User: A glutamate juts from a loop in this mostly helical site on beta-lactamase from Campylobacter pinnipediorum. What does the site want from a nanobody?

Target: MKFFYFLFFILLSLFANDDELLKEAQNAYKNYDCAKAEKLYKQLANKNNPDAIFTYAWLLEKGECVKRDYAEARKYYELGIKSDDVNVQKLSNYRLGLLLIANRGGDEDESNRVLSLWGTAERLGYFQASLAIGMLYLRGNIVEQNDKLAREYFNRACDNDIKEACTIISNLKIK

Starting nanobody: EVQLVESGGGVVQPGGSLRLSCVASRILSDFTPMAWYRQTPGNQRDWLATIYPFFFPSYADSVKGRFTVSRDNAKNTVYLQMNSLRPEDTALYYCRDEDENYWGQGTLVTVSS

A model of the two together, with the target as the first chain:
Amino acid sequence: MKFFYFLFFILLSLFANDDELLKEAQNAYKNYDCAKAEKLYKQLANKNNPDAIFTYAWLLEKGECVKRDYAEARKYYELGIKSDDVNVQKLSNYRLGLLLIANRGGDEDESNRVLSLWGTAERLGYFQASLAIGMLYLRGNIVEQNDKLAREYFNRACDNDIKEACTIISNLKIK
Amino acid sequence: EVQLVESGGGVVQPGGSLRLSCVASRILSDFTPMAWYRQTPGNQRDWLATIYPFFFPSYADSVKGRFTVSRDNAKNTVYLQMNSLRPEDTALYYCRDEDENYWGQGTLVTVSS
Repeated sequence: MKFFYFLFFILLSLFANDDELLKEAQNAYKNYDCAKAEKLYKQLANKNNPDAIFTYAWLLEKGECVKRDYAEARKYYELGIKSDDVNVQKLSNYRLGLLLIANRGGDEDESNRVLSLWGTAERLGYFQASLAIGMLYLRGNIVEQNDKLAREYFNRACDNDIKEACTIISNLKIK
Repeated sequence: EVQLVESGGGVVQPGGSLRLSCVASRILSDFTPMAWYRQTPGNQRDWLATIYPFFFPSYADSVKGRFTVSRDNAKNTVYLQMNSLRPEDTALYYCRDEDENYWGQGTLVTVSS
């Protein structure tokens, strides 16, 4: 009984410390304390905190509070796609796909991964990715153009509250 | 947390033009899709246009050919050029960050006959 309570207390202390640092990083960012935000997000990301991995990659992509660095952003998004945190995983798949289709964050064209990454984001419930895949098929970018597949992906996006997709479908039905 | 501030609304006669601006309080990713919506009283917000990083912009049929969305990343600003305005274009106009689901407060456009 005493040993179990003691072990439980130790576990709570460990989780509270990481949660406290993450809240501090969020507050620093909210308050434009970029030096503190950068320090804490980078520290937490390197300790494999899922939210920090995604957020630090996002800051590197934007060039906000940190110097813009697409190669470094891609590195942290690659960690995020392997995360057990579903939100981090789906968002990292989506953002990594955006970097790869724009041919940024590497020396070679890896745009061939985009469909798989966005497919994973969609399967995890990120339906903005459904719209993005629909646009790939509509334009024939990195995949063979296909109006039927584009319509199918736009339908999934529309059915999941992506209102833009609903309007696009309406336009495509006339054709 | 991104705050979006729309401006450029006002009163204009039918057939007139207005340019709306949307300035973000935070640096937007060059890859963030940005959209314009409008709302009339008692109705849902209607999608109008989206500007993408790697596709041509998309437009609703109701505004295609009359409205143009554009972006100036150096100014952290998105624009909606509205031409050939009609009374039915009277609405509160919002910009939106499509990835983060942030909205602005809106800018009122009135097209009075």

Advisor: The structures and binding outcomes here all come from computed models, with nothing measured. Numbering is sequential along each chain, and each variant builds on the best design so far, the template.

User: So if I introduce glutamate in place of Arg26, does binding go down?

Advisor: Yes, predicted binding drops sharply. In CDR1, Arg26 forms a salt bridge with target Glu64, lies against Tyr29 and Tyr32, and hydrogen-bonds to the Tyr29 backbone. The variant has no reliable pose, plausibly because glutamate repels Glu64.

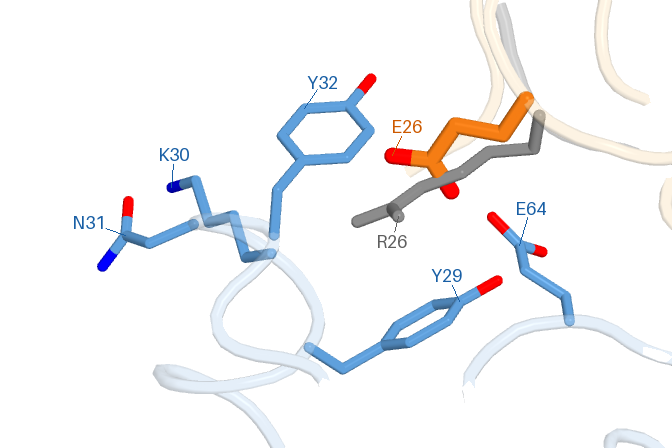
Glutamate (orange) in place of Arg26 (gray), overlaid on the template's pose, with target Tyr29, Tyr32 and Glu64 (blue). Here and below, any dashes link polar atoms that lie close in one sampled model; some don't hold up in repeat predictions, and the text doesn't count them.

User: Does the variant with tyrosine in place of Ser58 bind less well than the template?

Advisor: No, it is predicted to bind better and becomes the template. This CDR2 serine only grazes target Met135, Glu164 and Ile168. Tyrosine reaches target Leu138, probably covering nonpolar surface that serine leaves exposed.

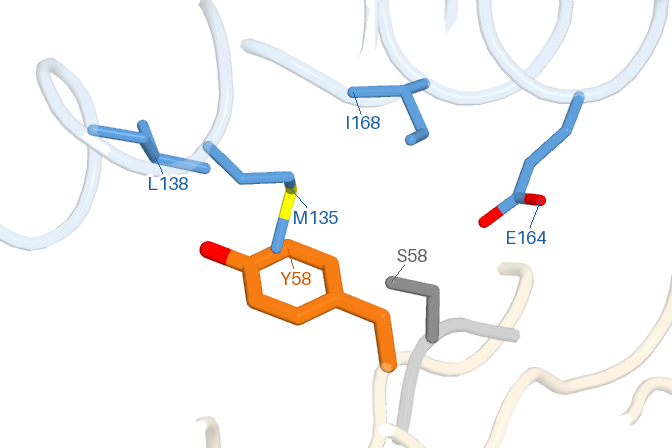
Tyrosine in place of Ser58, with target Met135, Leu138, Glu164 and Ile168.

User: Do tryptophan in place of Pro33 and aspartate in place of Phe56 cost us any binding?

Advisor: No, predicted binding gains greatly, and both carry forward. In CDR1, Pro33 has no lasting contact, whereas tryptophan hydrogen-bonds to target Tyr94 and rests against Leu131 and Ala132. In CDR2, position 56 goes from packing against target Arg139 to a backbone hydrogen bond with it. The added ring may explain much of the gain, but neither substitution is tested alone.

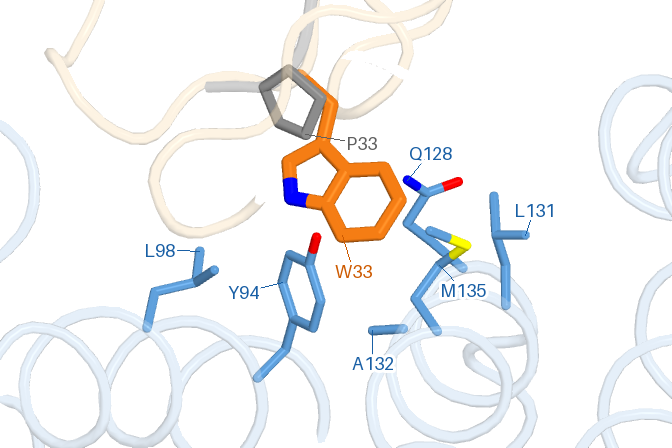
Tryptophan in place of Pro33, with target Tyr94, Leu131 and Ala132.

User: I'm planning to introduce glycine in place of Leu28. What happens to binding?

Advisor: Modelled binding decreases steeply, and no dependable pose emerges. Leu28 only brushes target Lys62, so contacts don't explain this. Glycine may make CDR1 too flexible.

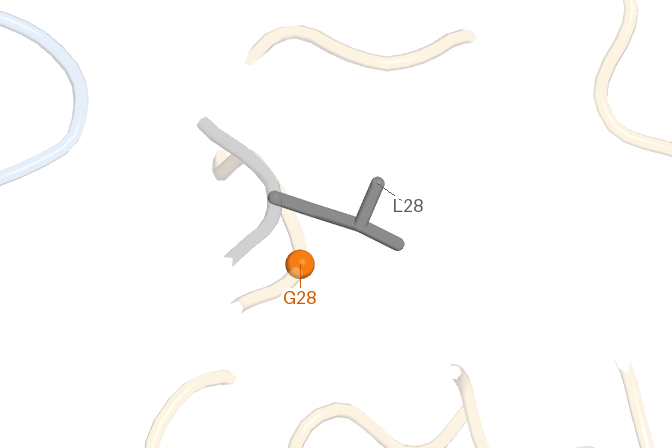
Glycine in place of Leu28, with no target residue near enough to show.

User: If I put serine in place of Asp99, does binding go down?

Advisor: Yes, it drops in the prediction. In CDR3, Asp99 forms a salt bridge with target Arg95, a hydrogen bond with Tyr94 and a backbone hydrogen bond with Tyr126. The short, neutral serine keeps none of these. Binder Glu98 picks up the bond to Tyr94, apparently without making up the loss.

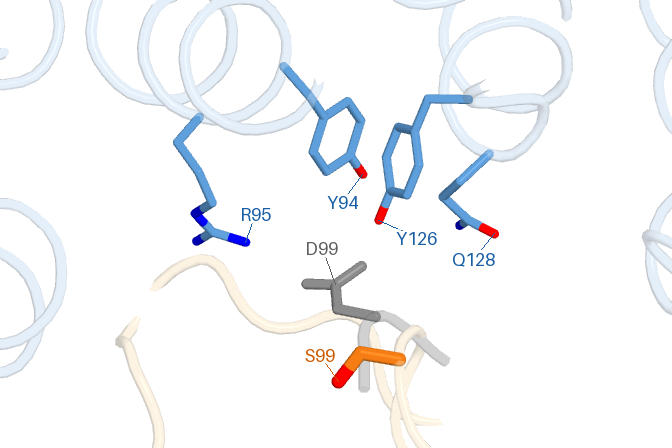
Serine in place of Asp99, with target Tyr94, Arg95 and Tyr126.

User: Does the variant with asparagine in place of Tyr59 bind less well?

Advisor: No, it is expected to bind about as well, and the template stays. This CDR2 tyrosine only skims target Asn171, and asparagine makes no stable contact, so the side chain seems to contribute little.

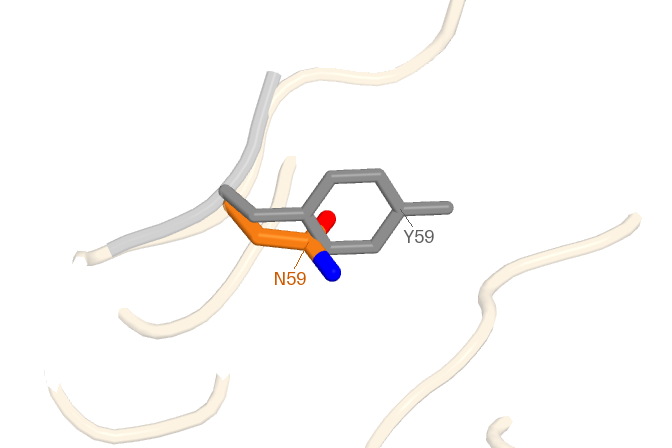
Asparagine in place of Tyr59, with no target residue near enough to show.

User: Does asparagine in place of Arg26 cost us anything?

Advisor: Yes, much of the predicted binding is lost, with no trustworthy pose. Asparagine lacks the charge to pair with target Glu64 and probably the reach to cover Tyr29 and Tyr32. Simply avoiding a negative charge here appears insufficient.

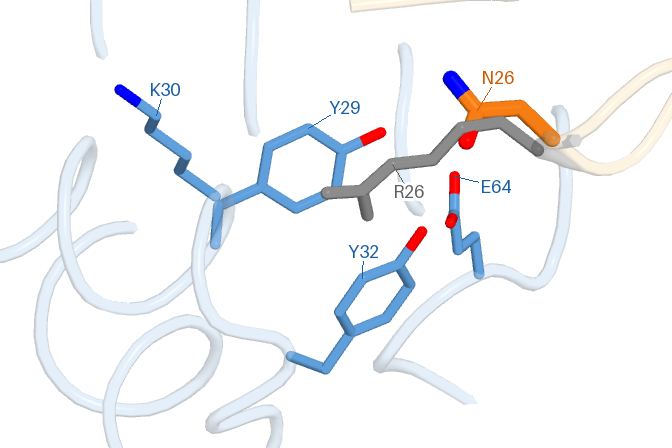
Asparagine in place of Arg26, overlaid on the template's pose, with target Tyr29, Tyr32 and Glu64.

User: I'm planning valine in place of Ile27 and asparagine in place of Ser29. What happens?

Advisor: Computed binding decreases sharply. In the template's CDR1, Ile27 leans on target Lys62 and Glu64, while Ser29 hydrogen-bonds to target Glu61. The variant cannot be placed with confidence. Valine may lose packing or asparagine may crowd Glu61, but their effects can't be separated.

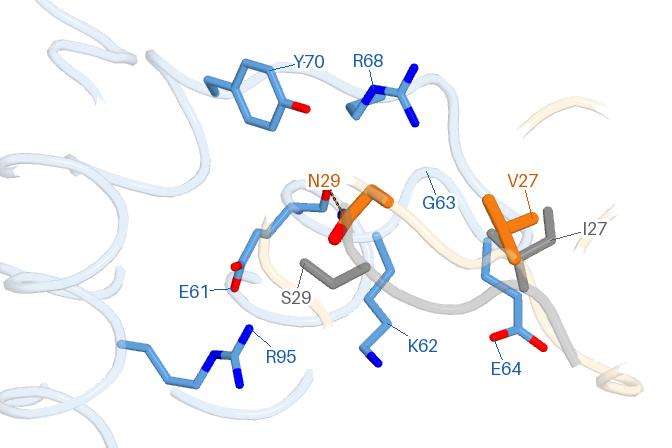
Valine in place of Ile27 and asparagine in place of Ser29, with target Glu61, Lys62 and Glu64.

User: So with lysine in place of Arg26 and leucine in place of Thr50, does binding go down?

Advisor: Yes, predicted binding falls a long way. Lysine still touches target Glu64 but loses arginine's salt bridge, backbone bonds and tyrosine packing. In CDR2, leucine cannot replace Thr50's hydrogen bond to target Glu164, and binder Trp47 and Tyr52 also lose contacts with that glutamate. Either substitution could be responsible.

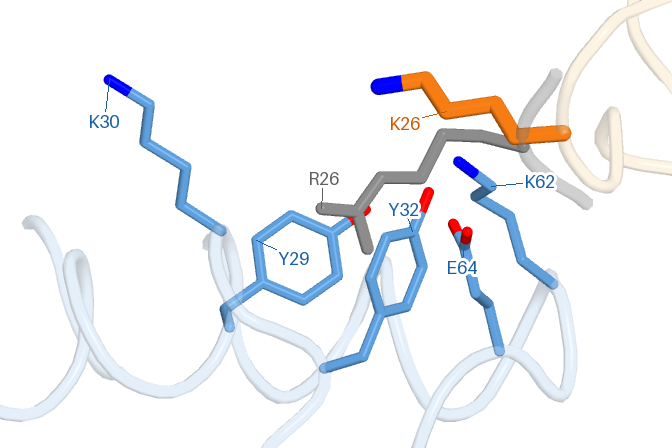
Lysine in place of Arg26, with target Tyr29, Tyr32 and Glu64.

User: Does the variant with leucine in place of Asp99 bind less well than the template?

Advisor: Yes, far less well in the model, which finds no convincing pose. Leucine's side chain can neither pair with target Arg95 nor hydrogen-bond to Tyr94. It fares worse than serine, perhaps because it also pushes greasy bulk into a polar spot.

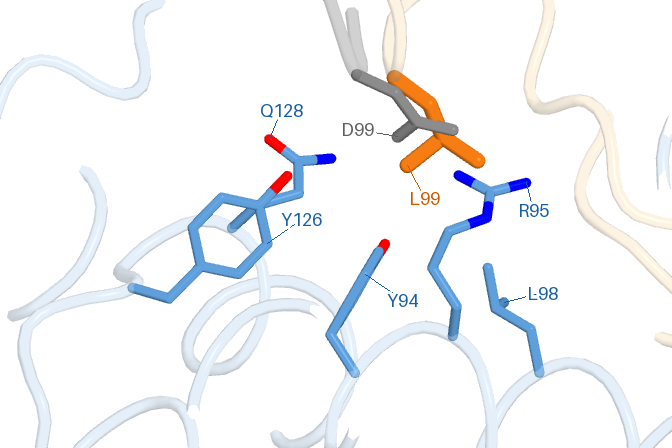
Leucine in place of Asp99, with target Tyr94, Arg95 and Tyr126.

User: Does alanine in place of Ser29 cost us any binding?

Advisor: Yes, predicted binding weakens. Removing the hydroxyl removes the hydrogen bond to target Glu61, the likely cause. Elsewhere, binder Phe31 loses its packing against target Leu98, as does binder Tyr58 against target Leu138.

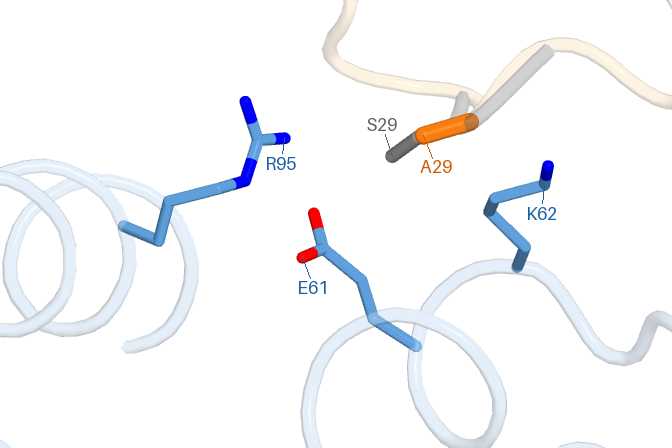
Alanine in place of Ser29, with target Glu61, Lys62 and Arg95.

User: I'm planning proline in place of Trp33 and lysine in place of Tyr58. What happens to binding?

Advisor: It is predicted to decrease greatly, leaving the pose uncertain. The variant gives up the tryptophan against target Leu131 and Ala132 and the tyrosine against target Leu138 and Ile168. Lost nonpolar packing is a reasonable explanation, though each substitution's share is unknown.

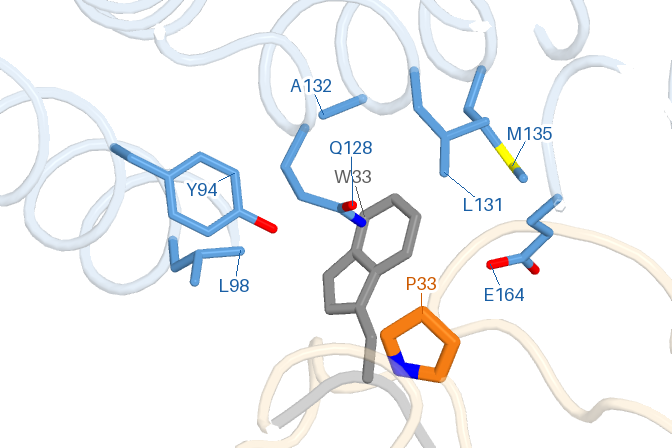
Proline in place of Trp33, with target Tyr94, Leu131 and Ala132.

User: If I introduce tryptophan in place of Phe55 and phenylalanine in place of Tyr59, does binding go down?

Advisor: No, modelled binding goes up, and both CDR2 substitutions enter the template. Trp55 keeps the packing against target Met135, Leu136, Arg139 and Asn141, and adds a hydrogen bond to Asn141, which an indole NH can supply. Phe59 gains a backbone hydrogen bond to target Asn171. Either or both may help.

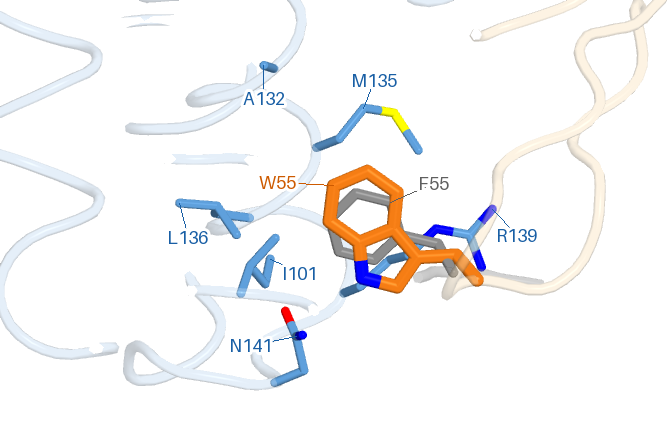
Tryptophan in place of Phe55, with target Met135, Leu136, Arg139 and Asn141.

User: Does the variant with glutamine in place of Tyr58 and asparagine in place of Asp99 bind less well?

Advisor: Yes, it is predicted to bind less well. Glutamine makes only glancing contact where tyrosine covers target Leu138 and Ile168. Asparagine keeps the hydrogen bonds to target Tyr94 and Tyr126 but loses the salt bridge to Arg95, which binder Glu100 takes over. The decline can't be assigned to one substitution.

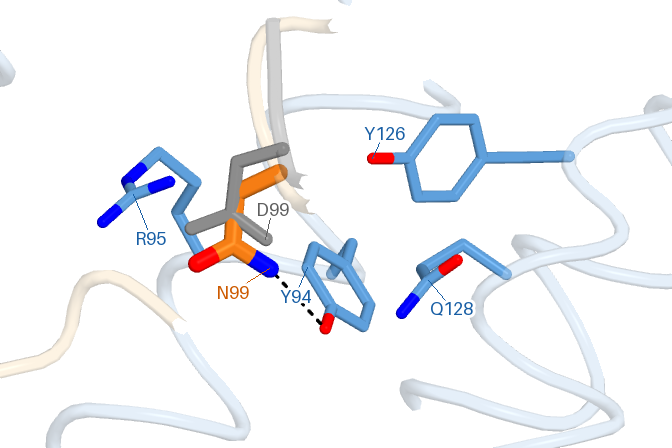
Asparagine in place of Asp99, with target Tyr94, Arg95 and Tyr126.

User: Do phenylalanine in place of Trp55 and tyrosine in place of Pro57 cost us anything?

Advisor: Yes, computed binding suffers heavily, with no reliable pose. Phenylalanine's ring cannot hydrogen-bond to target Asn141, yet earlier templates tolerate it. Pro57 hardly meets target Arg139, so contacts explain little. Proline may hold CDR2 in shape, though this pair doesn't establish that.

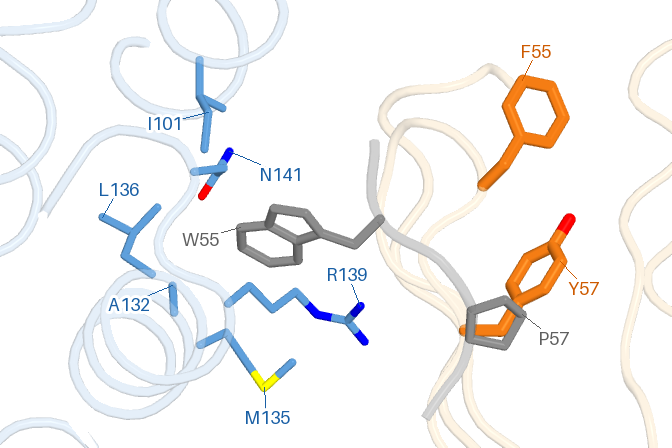
Phenylalanine in place of Trp55 and tyrosine in place of Pro57, overlaid on the template's pose, with target Met135, Arg139 and Asn141.

User: Which design comes out best?

Advisor: The one carrying Trp33, Trp55, Asp56, Tyr58 and Phe59. It is predicted to bind far better than the start, with a confidently modelled interface.

Final nanobody: EVQLVESGGGVVQPGGSLRLSCVASRILSDFTWMAWYRQTPGNQRDWLATIYPFWDPYFADSVKGRFTVSRDNAKNTVYLQMNSLRPEDTALYYCRDEDENYWGQGTLVTVSS

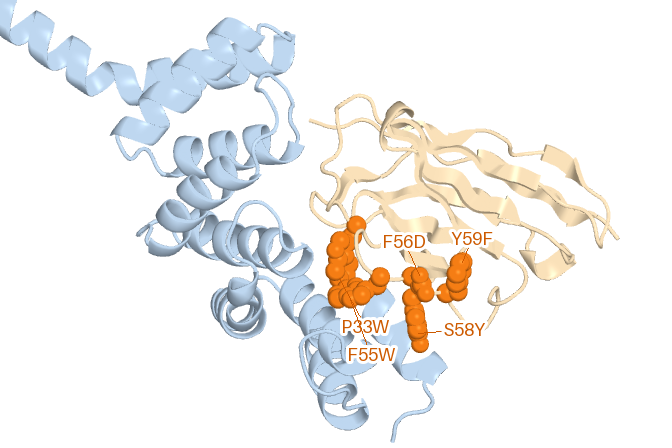
The final complex, with the target pale blue, the binder pale orange and side chains that differ from the start as orange spheres.

User: So what does this target want from a binder?

Advisor: The predictions favor matched polar anchors: arginine at 26 for target Glu64 and its neighboring tyrosines, a small hydroxyl at 29 for target Glu61, and aspartate at 99 for target Arg95 and Tyr94.

They also favor aromatic rings against the nonpolar faces of the helices. Binder Tyr58 covers target Leu138 and Ile168, Trp33 covers target Leu131 and Ala132, and Trp55 covers target Met135 and Leu136, although both tryptophans arrive in paired substitutions. Binder Phe31 and Phe54 add packing around target Ala102 but are never varied, while position 59 seems tolerant.

The models argue against shortening Arg26 or reversing its charge, removing the hydroxyl at 29, and putting a hydrophobic residue at 99. More tentatively, they favor keeping Leu28 and Pro57, which make little contact but may shape the binder's loops.